# A minibinder against Histomonas meleagridis maltose O-acetyltransferase

A tyrosine in a loop marked one end of the binding site on the target, maltose O-acetyltransferase from Histomonas meleagridis. Around it lay short strands and loops rich in hydrophobic side chains. Nothing here was measured: every structure and every effect on binding is a prediction.

Target sequence: MAKLIGKYYPDLYIEPPFYCDYGINIKPKGNVYFNYNCILLDVCPITIGNNTMFARNVEVYTATRPSDAKTRNSRREYAKPIAISENCWIGGSATICPGVTIGDNIVVADGAVVVKDVPPNCRVAGVPAKIIKRLLLLEADK

Starting binder, 82 residues: GITFSEFFFLSIKKALKIVKEAEKKDDKPSKTETHELKEGDFRAIIKYSKKKNKVTLKYYRNDKKIAEVFIKVTKSFLKLVQ

Backbone model:
Amino acid sequence: MAKLIGKYYPDLYIEPPFYCDYGINIKPKGNVYFNYNCILLDVCPITIGNNTMFARNVEVYTATRPSDAKTRNSRREYAKPIAISENCWIGGSATICPGVTIGDNIVVADGAVVVKDVPPNCRVAGVPAKIIKRLLLLEADK
Amino acid sequence: GITFSEFFFLSIKKALKIVKEAEKKDDKPSKTETHELKEGDFRAIIKYSKKKNKVTLKYYRNDKKIAEVFIKVTKSFLKLVQ
Repeated sequence: MAKLIGKYYPDLYIEPPFYCDYGINIKPKGNVYFNYNCILLDVCPITIGNNTMFARNVEVYTATRPSDAKTRNSRREYAKPIAISENCWIGGSATICPGVTIGDNIVVADGAVVVKDVPPNCRVAGVPAKIIKRLLLLEADK
Repeated sequence: GITFSEFFFLSIKKALKIVKEAEKKDDKPSKTETHELKEGDFRAIIKYSKKKNKVTLKYYRNDKKIAEVFIKVTKSFLKLVQ
């Protein structure tokens, strides 16, 4: 990421604008890049692993409402944490839904809506997102 | 040296404190709080608008703007800072 954008700050990099609910629950671990117009609704933790990059207009939503109409009409809401692991590419306009864990080395295609956990080393696409390809395991850089 | 992720976290904690203090003793809804955080090569200008229910954080490294973050101050946010 840092080399790709010509910067030597192997750390968090955020293209403006960036939107969040609290900020305090966004937990990047190392080199994390956000392109512009990302929205992270961090009502509860959003953990992001090293070398993960987000394209423009990505939405990460930890908050939801109950499916049952009676419970929802009581105005109850809840949040489920999201974990996105290392070496991921989150494509433009993708949505990551509450409670999802995305494994290492994942490509989320543009426009995908991820509603279920994603095992490592794959590409997912579509609405709802499904595995469309297995990826090779990453080797450590020298 | 401090990383931007570390500085970001410090700036968010300061923003929460700014909102908490502004809500505790300030009853003028038009007041805007502007504060600065500086650590190493990084600076943040943190603005809290009670009227707009918004925190804006503008980030600089060596006087170059590098990021801008917006937080909506909701009732849940205010509950968090108490």

The binder's first helix lay against target D11, L12, I14, G23 and I24. Its fourth strand paired with the backbone of target F18 and C20, and its second helix covered the loop tyrosine, Y22. Each candidate carried one mutation and was compared with the working design, the best binder up to that point.

## The first helix and the strands

The F4W variant was predicted to be a much weaker binder than the starting design. In the first helix, F4 had rested against target L12 and made a backbone hydrogen bond to D11. With tryptophan, the binder could not be placed reliably, perhaps because the larger ring did not fit.

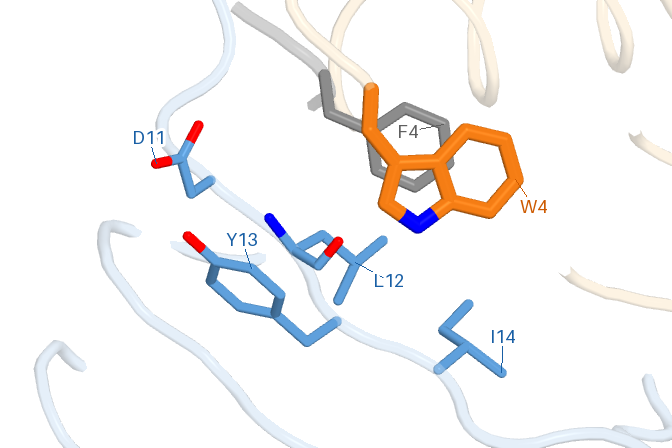
F4W near target D11, L12, Y13 and I14, with the old side chain gray, the new one orange and target residues blue. These views use one predicted model apiece and draw its polar contacts as dashes; the text counts only contacts that most of the models share.

Given A67S, the binder was expected to bind far better. In the fourth strand, alanine had simply touched target I14, whereas serine hydrogen-bonded to that residue's backbone. A small hydroxyl probably suited this spot by satisfying a main-chain polar group. Binder F4 also gained contact with I14, while R61 stopped leaning on target Y9. A67S was carried forward.

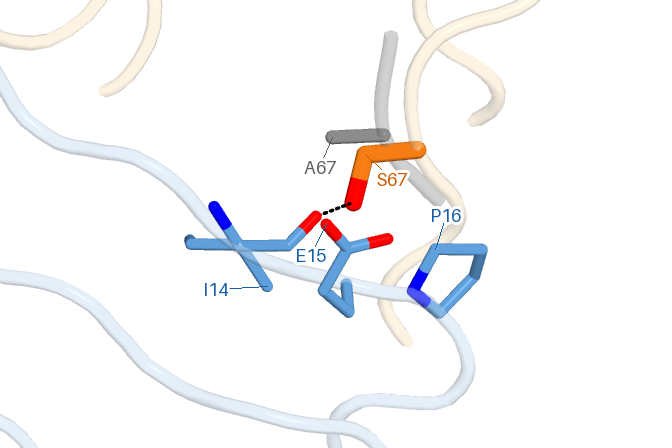
A67S beside target I14, E15 and P16.

Next came N53K, with no predicted effect on binding. Neither side chain at this third-strand position kept a steady contact with the target, so the added charge had no evident partner.

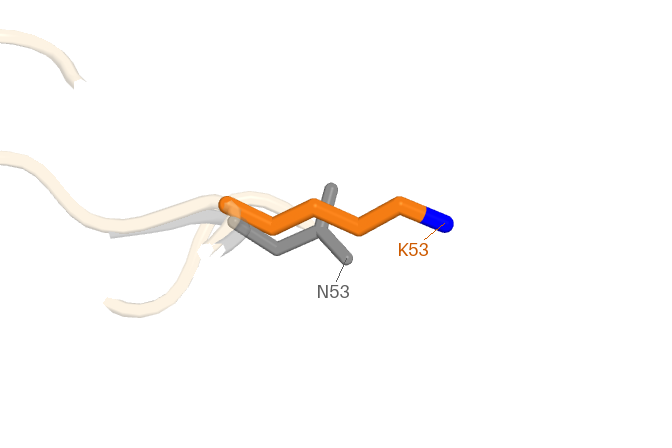
N53K, with no target residue near enough to draw.

## The second helix, the paired strand and a loop

The S76R variant, built from the working design, was modelled as neither stronger nor weaker. Serine in the second helix had only grazed target Y22 and E77. Arginine formed salt bridges with target D21 and E77, hydrogen-bonded to Y22, and lay against Y22 and V43. The cost of desolvating and ordering a long, charged side chain may have cancelled these gains. Serine stayed.

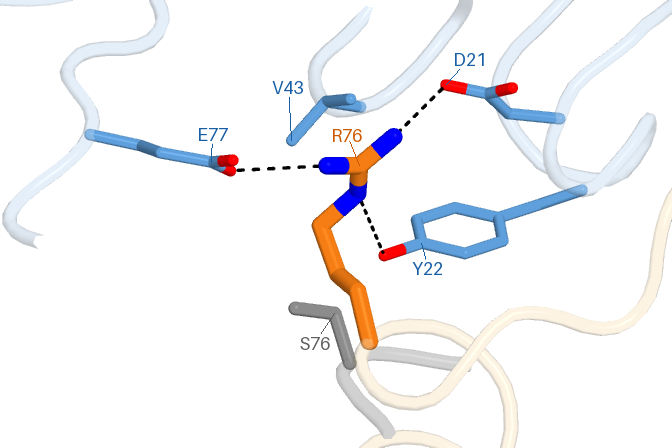
S76R among target D21, Y22, V43 and E77.

Versus the working design, V69D was predicted to bind far worse. The fourth-strand valine had sat against target F18, and with aspartate no dependable complex emerged. A carboxylate is costly to bury against a phenyl ring, and aspartate also favors strands less than valine does.

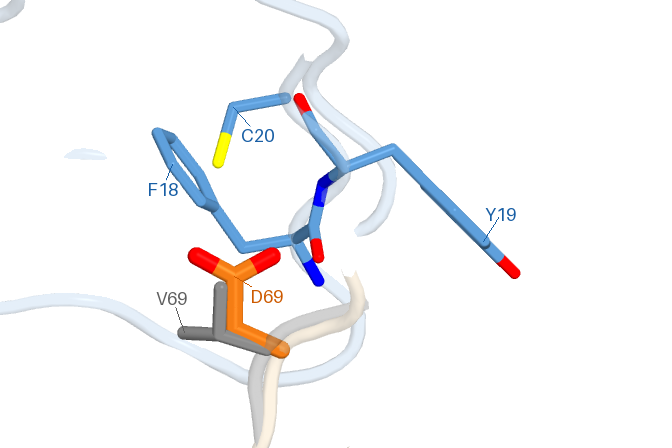
V69D, laid onto the earlier design's pose, by target F18, Y19 and C20.

The D26G variant was no different from the working design in computed binding. This binder loop position had no lasting target contact before or after, consistent with its indifference to losing a side chain.

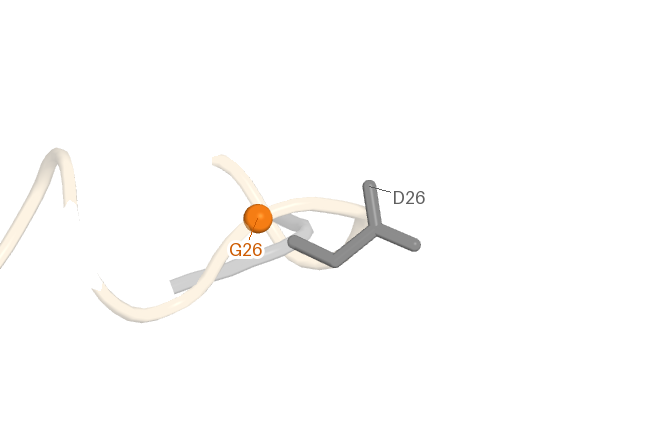
D26G, with no target residue within drawing range.

With S76Y, the binder was expected to bind worse. Like serine, the tyrosine only brushed the target, here at Y22, R75 and E77, although binder I71 gained contact with D21. The ring seemed to add bulk without finding a seat, but the contacts did not clearly explain the loss.

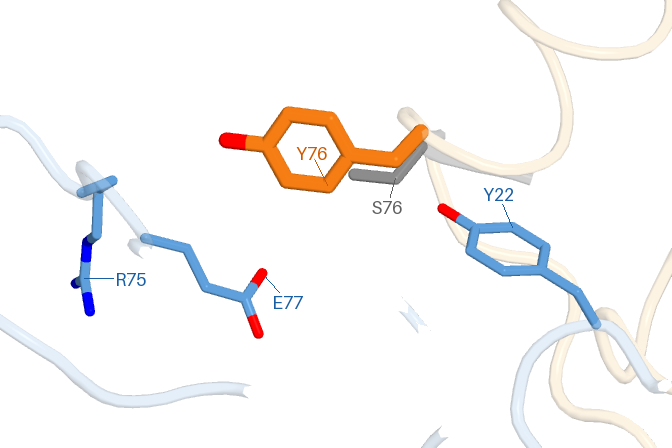
S76Y near target Y22, R75 and E77.

For F77Y, the prediction was enhanced binding. Both rings at this second-helix position lay against target Y22, and elsewhere binder T3 came into contact with D11. No hydrogen bond appeared for the new hydroxyl, so the reason for the gain remained uncertain. F77Y joined A67S in the working design.

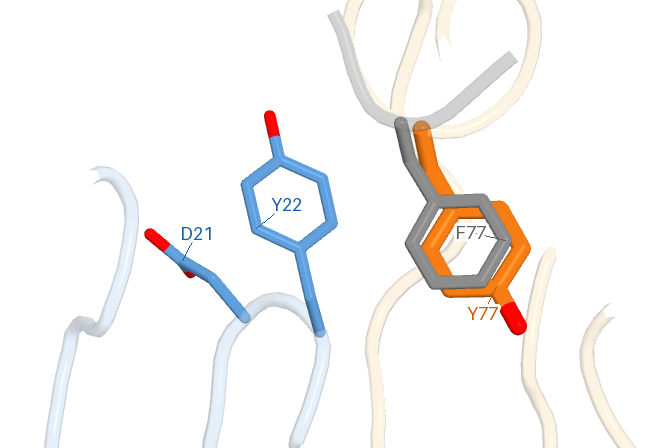
F77Y beside target D21 and Y22.

## The strand pairing and neighboring helices

The F70L variant came out as much the weaker binder in the model. In the fourth strand, F70 had covered target P17 and Y19 while its backbone paired with F18 and C20. Leucine kept only the C20 hydrogen bonding, and the binder shifted on the target. A flat ring, well suited to proline and tyrosine surfaces, probably helped hold the strand in place.

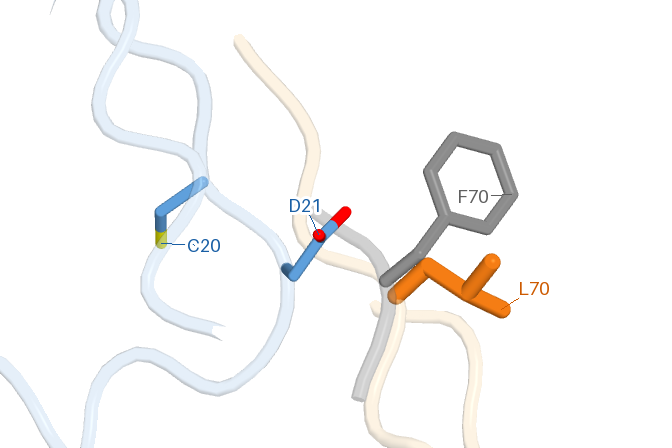
F70L by target C20 and D21, with the old binder laid onto the new pose.

Against the working design, K13L was computed to bind far worse. The first-helix lysine had lain against target I24, and the leucine variant had no trustworthy placement. Lysine can offer its carbon chain to a hydrophobic neighbor while keeping its charge in water, which branched leucine cannot do, though the cause was not established.

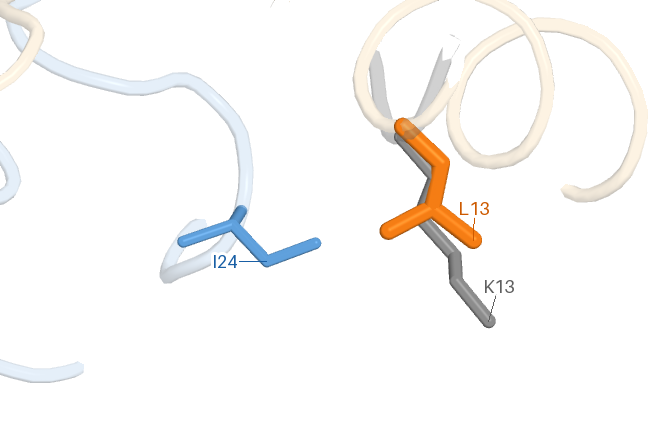
K13L, laid onto the earlier design's pose, beside target I24.

The F70Y variant matched the working design in predicted binding. Tyrosine preserved both the contacts with target P17 and Y19 and the backbone pairing with F18 and C20. Set beside F70L, this suggested that the aromatic ring was what mattered. Phenylalanine was retained.

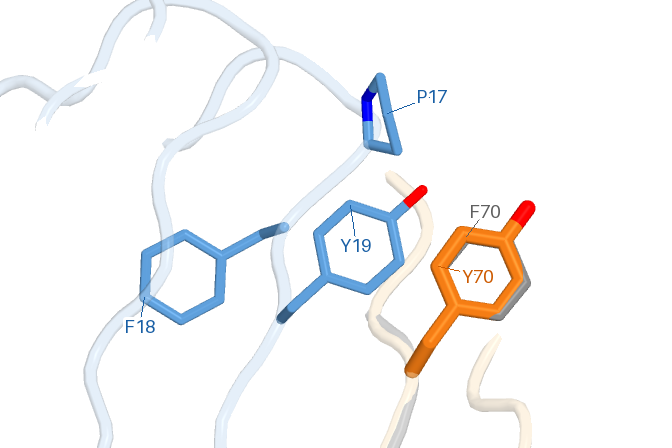
F70Y against target P17, F18 and Y19.

Given S76R again, now alongside Y77, the binder was expected to bind far worse. Serine had only skimmed target Y22, yet arginine left the complex without a reliable arrangement. The same mutation had been neutral next to F77, so its effect apparently depended on that neighbor, for reasons the contacts did not reveal.

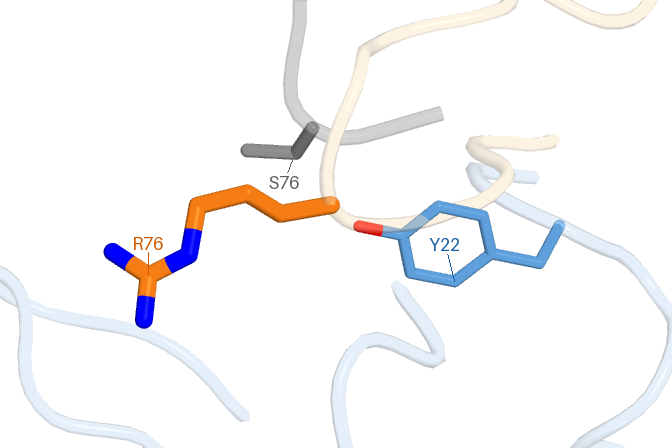
S76R, laid onto the earlier design's pose, near target Y22.

## The helices at target L12, I14, Y22 and I24

F8V drew a prediction of sharply reduced binding. In the first helix, F8 had spanned target L12 and I14. Valine scarcely reached L12 and lost I14, and binder F4 lost I14 as well. The short side chain probably left this hydrophobic cluster underfilled.

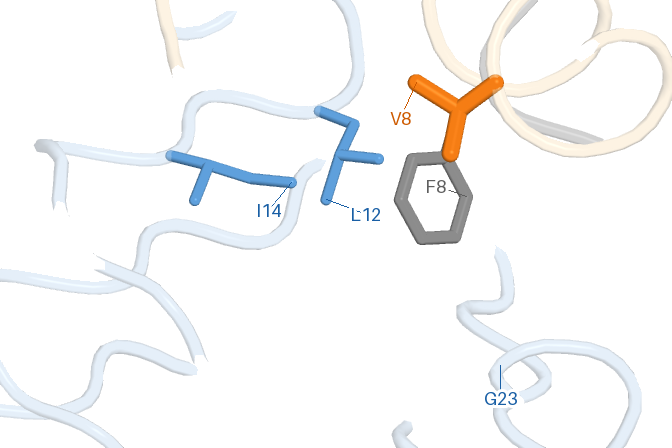
F8V near target L12, I14 and G23.

Built from the working design, the F4M variant was modelled as neither stronger nor weaker. Methionine kept the contact with target L12 but gave up I14 and the backbone hydrogen bond to D11, while binder T3 gained a hydrogen bond to D11. The position seemed to accept a flexible hydrophobic chain more readily than tryptophan's bulk. F4 stayed.

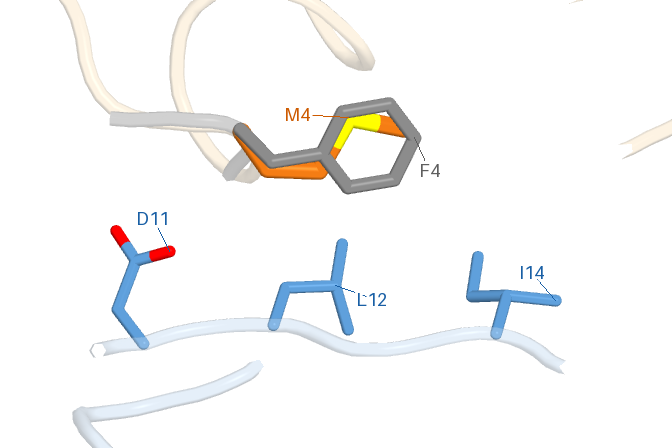
F4M beside target D11, L12 and I14.

Versus the working design, F8M was predicted to bind worse. Methionine held target I14 but not L12, and binder F4 again lost I14, although S5 gained a hydrogen bond to D11. The loss was milder than with valine, suggesting that length replaced part of what the broad ring had supplied.

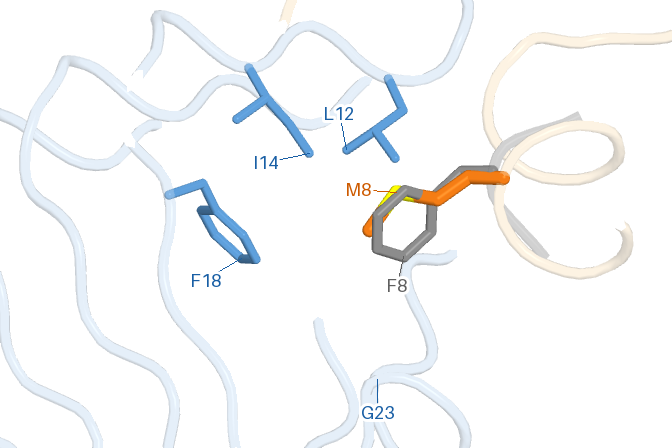
F8M among target L12, I14, F18 and G23.

The L80Y variant was indistinguishable from the working design in computed binding. Both residues at this second-helix position rested on target Y22, and the ring found no additional partner. Leucine was kept.

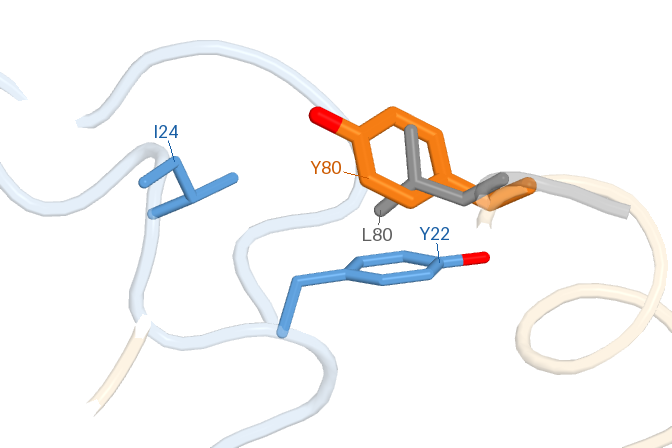
L80Y near target Y22 and I24.

With S5F, the binder was expected to bind far worse. Near the start of the first helix, phenylalanine kept serine's backbone hydrogen bond to target D11 and its contact with L12, and also reached P28. The contacts did not account for the drop, though a large nonpolar ring may have been awkward beside the acidic D11.

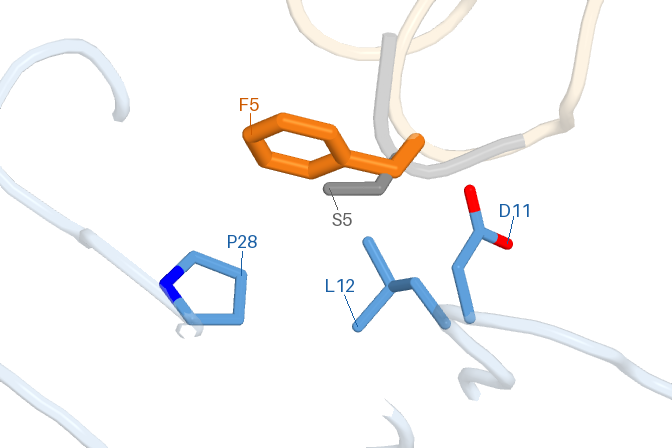
S5F by target D11, L12 and P28.

For F9M, the predicted call was no change in binding. Methionine in the first helix met target I24 just as phenylalanine had, so a nonpolar side chain seemed sufficient there. The mutation was not adopted.

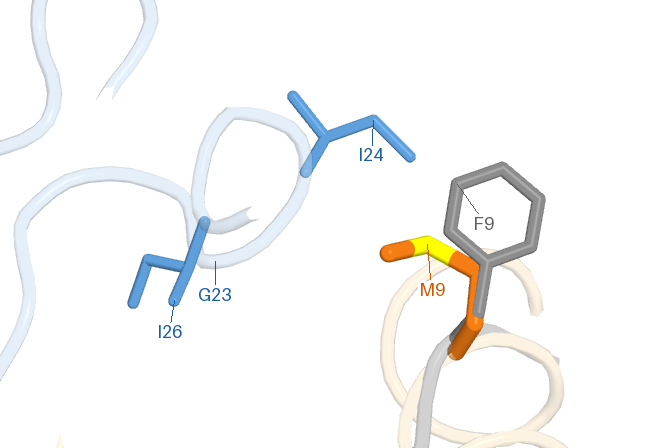
F9M near target G23, I24 and I26.

## The whole interface

The best design carried A67S and F77Y. It was predicted to bind far better than the starting design, with a confidently modelled interface.

Final binder: GITFSEFFFLSIKKALKIVKEAEKKDDKPSKTETHELKEGDFRAIIKYSKKKNKVTLKYYRNDKKISEVFIKVTKSYLKLVQ

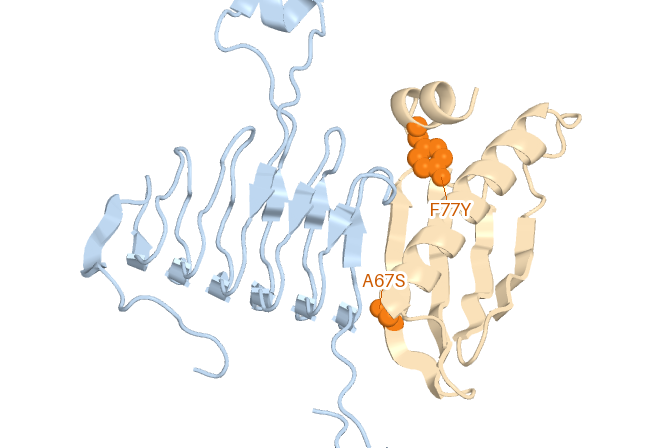
The final complex, with the target pale blue, the binder pale orange and the side chains changed from the start as orange spheres.

The predictions favored a binder strand paired with the backbone of target F18 and C20. Along it, they favored serine at binder position 67 to hydrogen-bond with the target I14 backbone, nonpolar valine at 69 against F18, and an aromatic ring at 70 over P17 and Y19.

In the first helix, phenylalanine at 8 was preferred for bridging target L12 and I14, with serine at 5 and lysine at 13. Positions 4 and 9 accepted phenylalanine or methionine, while binder I12 and L16, never varied, helped cover target I24. Around target Y22, the models favored tyrosine at binder position 77, leucine or tyrosine at 80, and small serine at 76.

The changes predicted to be worth avoiding were extra bulk at binder positions 4, 5 and 76, loss of the ring at 8 or 70, aspartate at 69, and leucine at 13. Additional contacts alone did not ensure better predicted binding.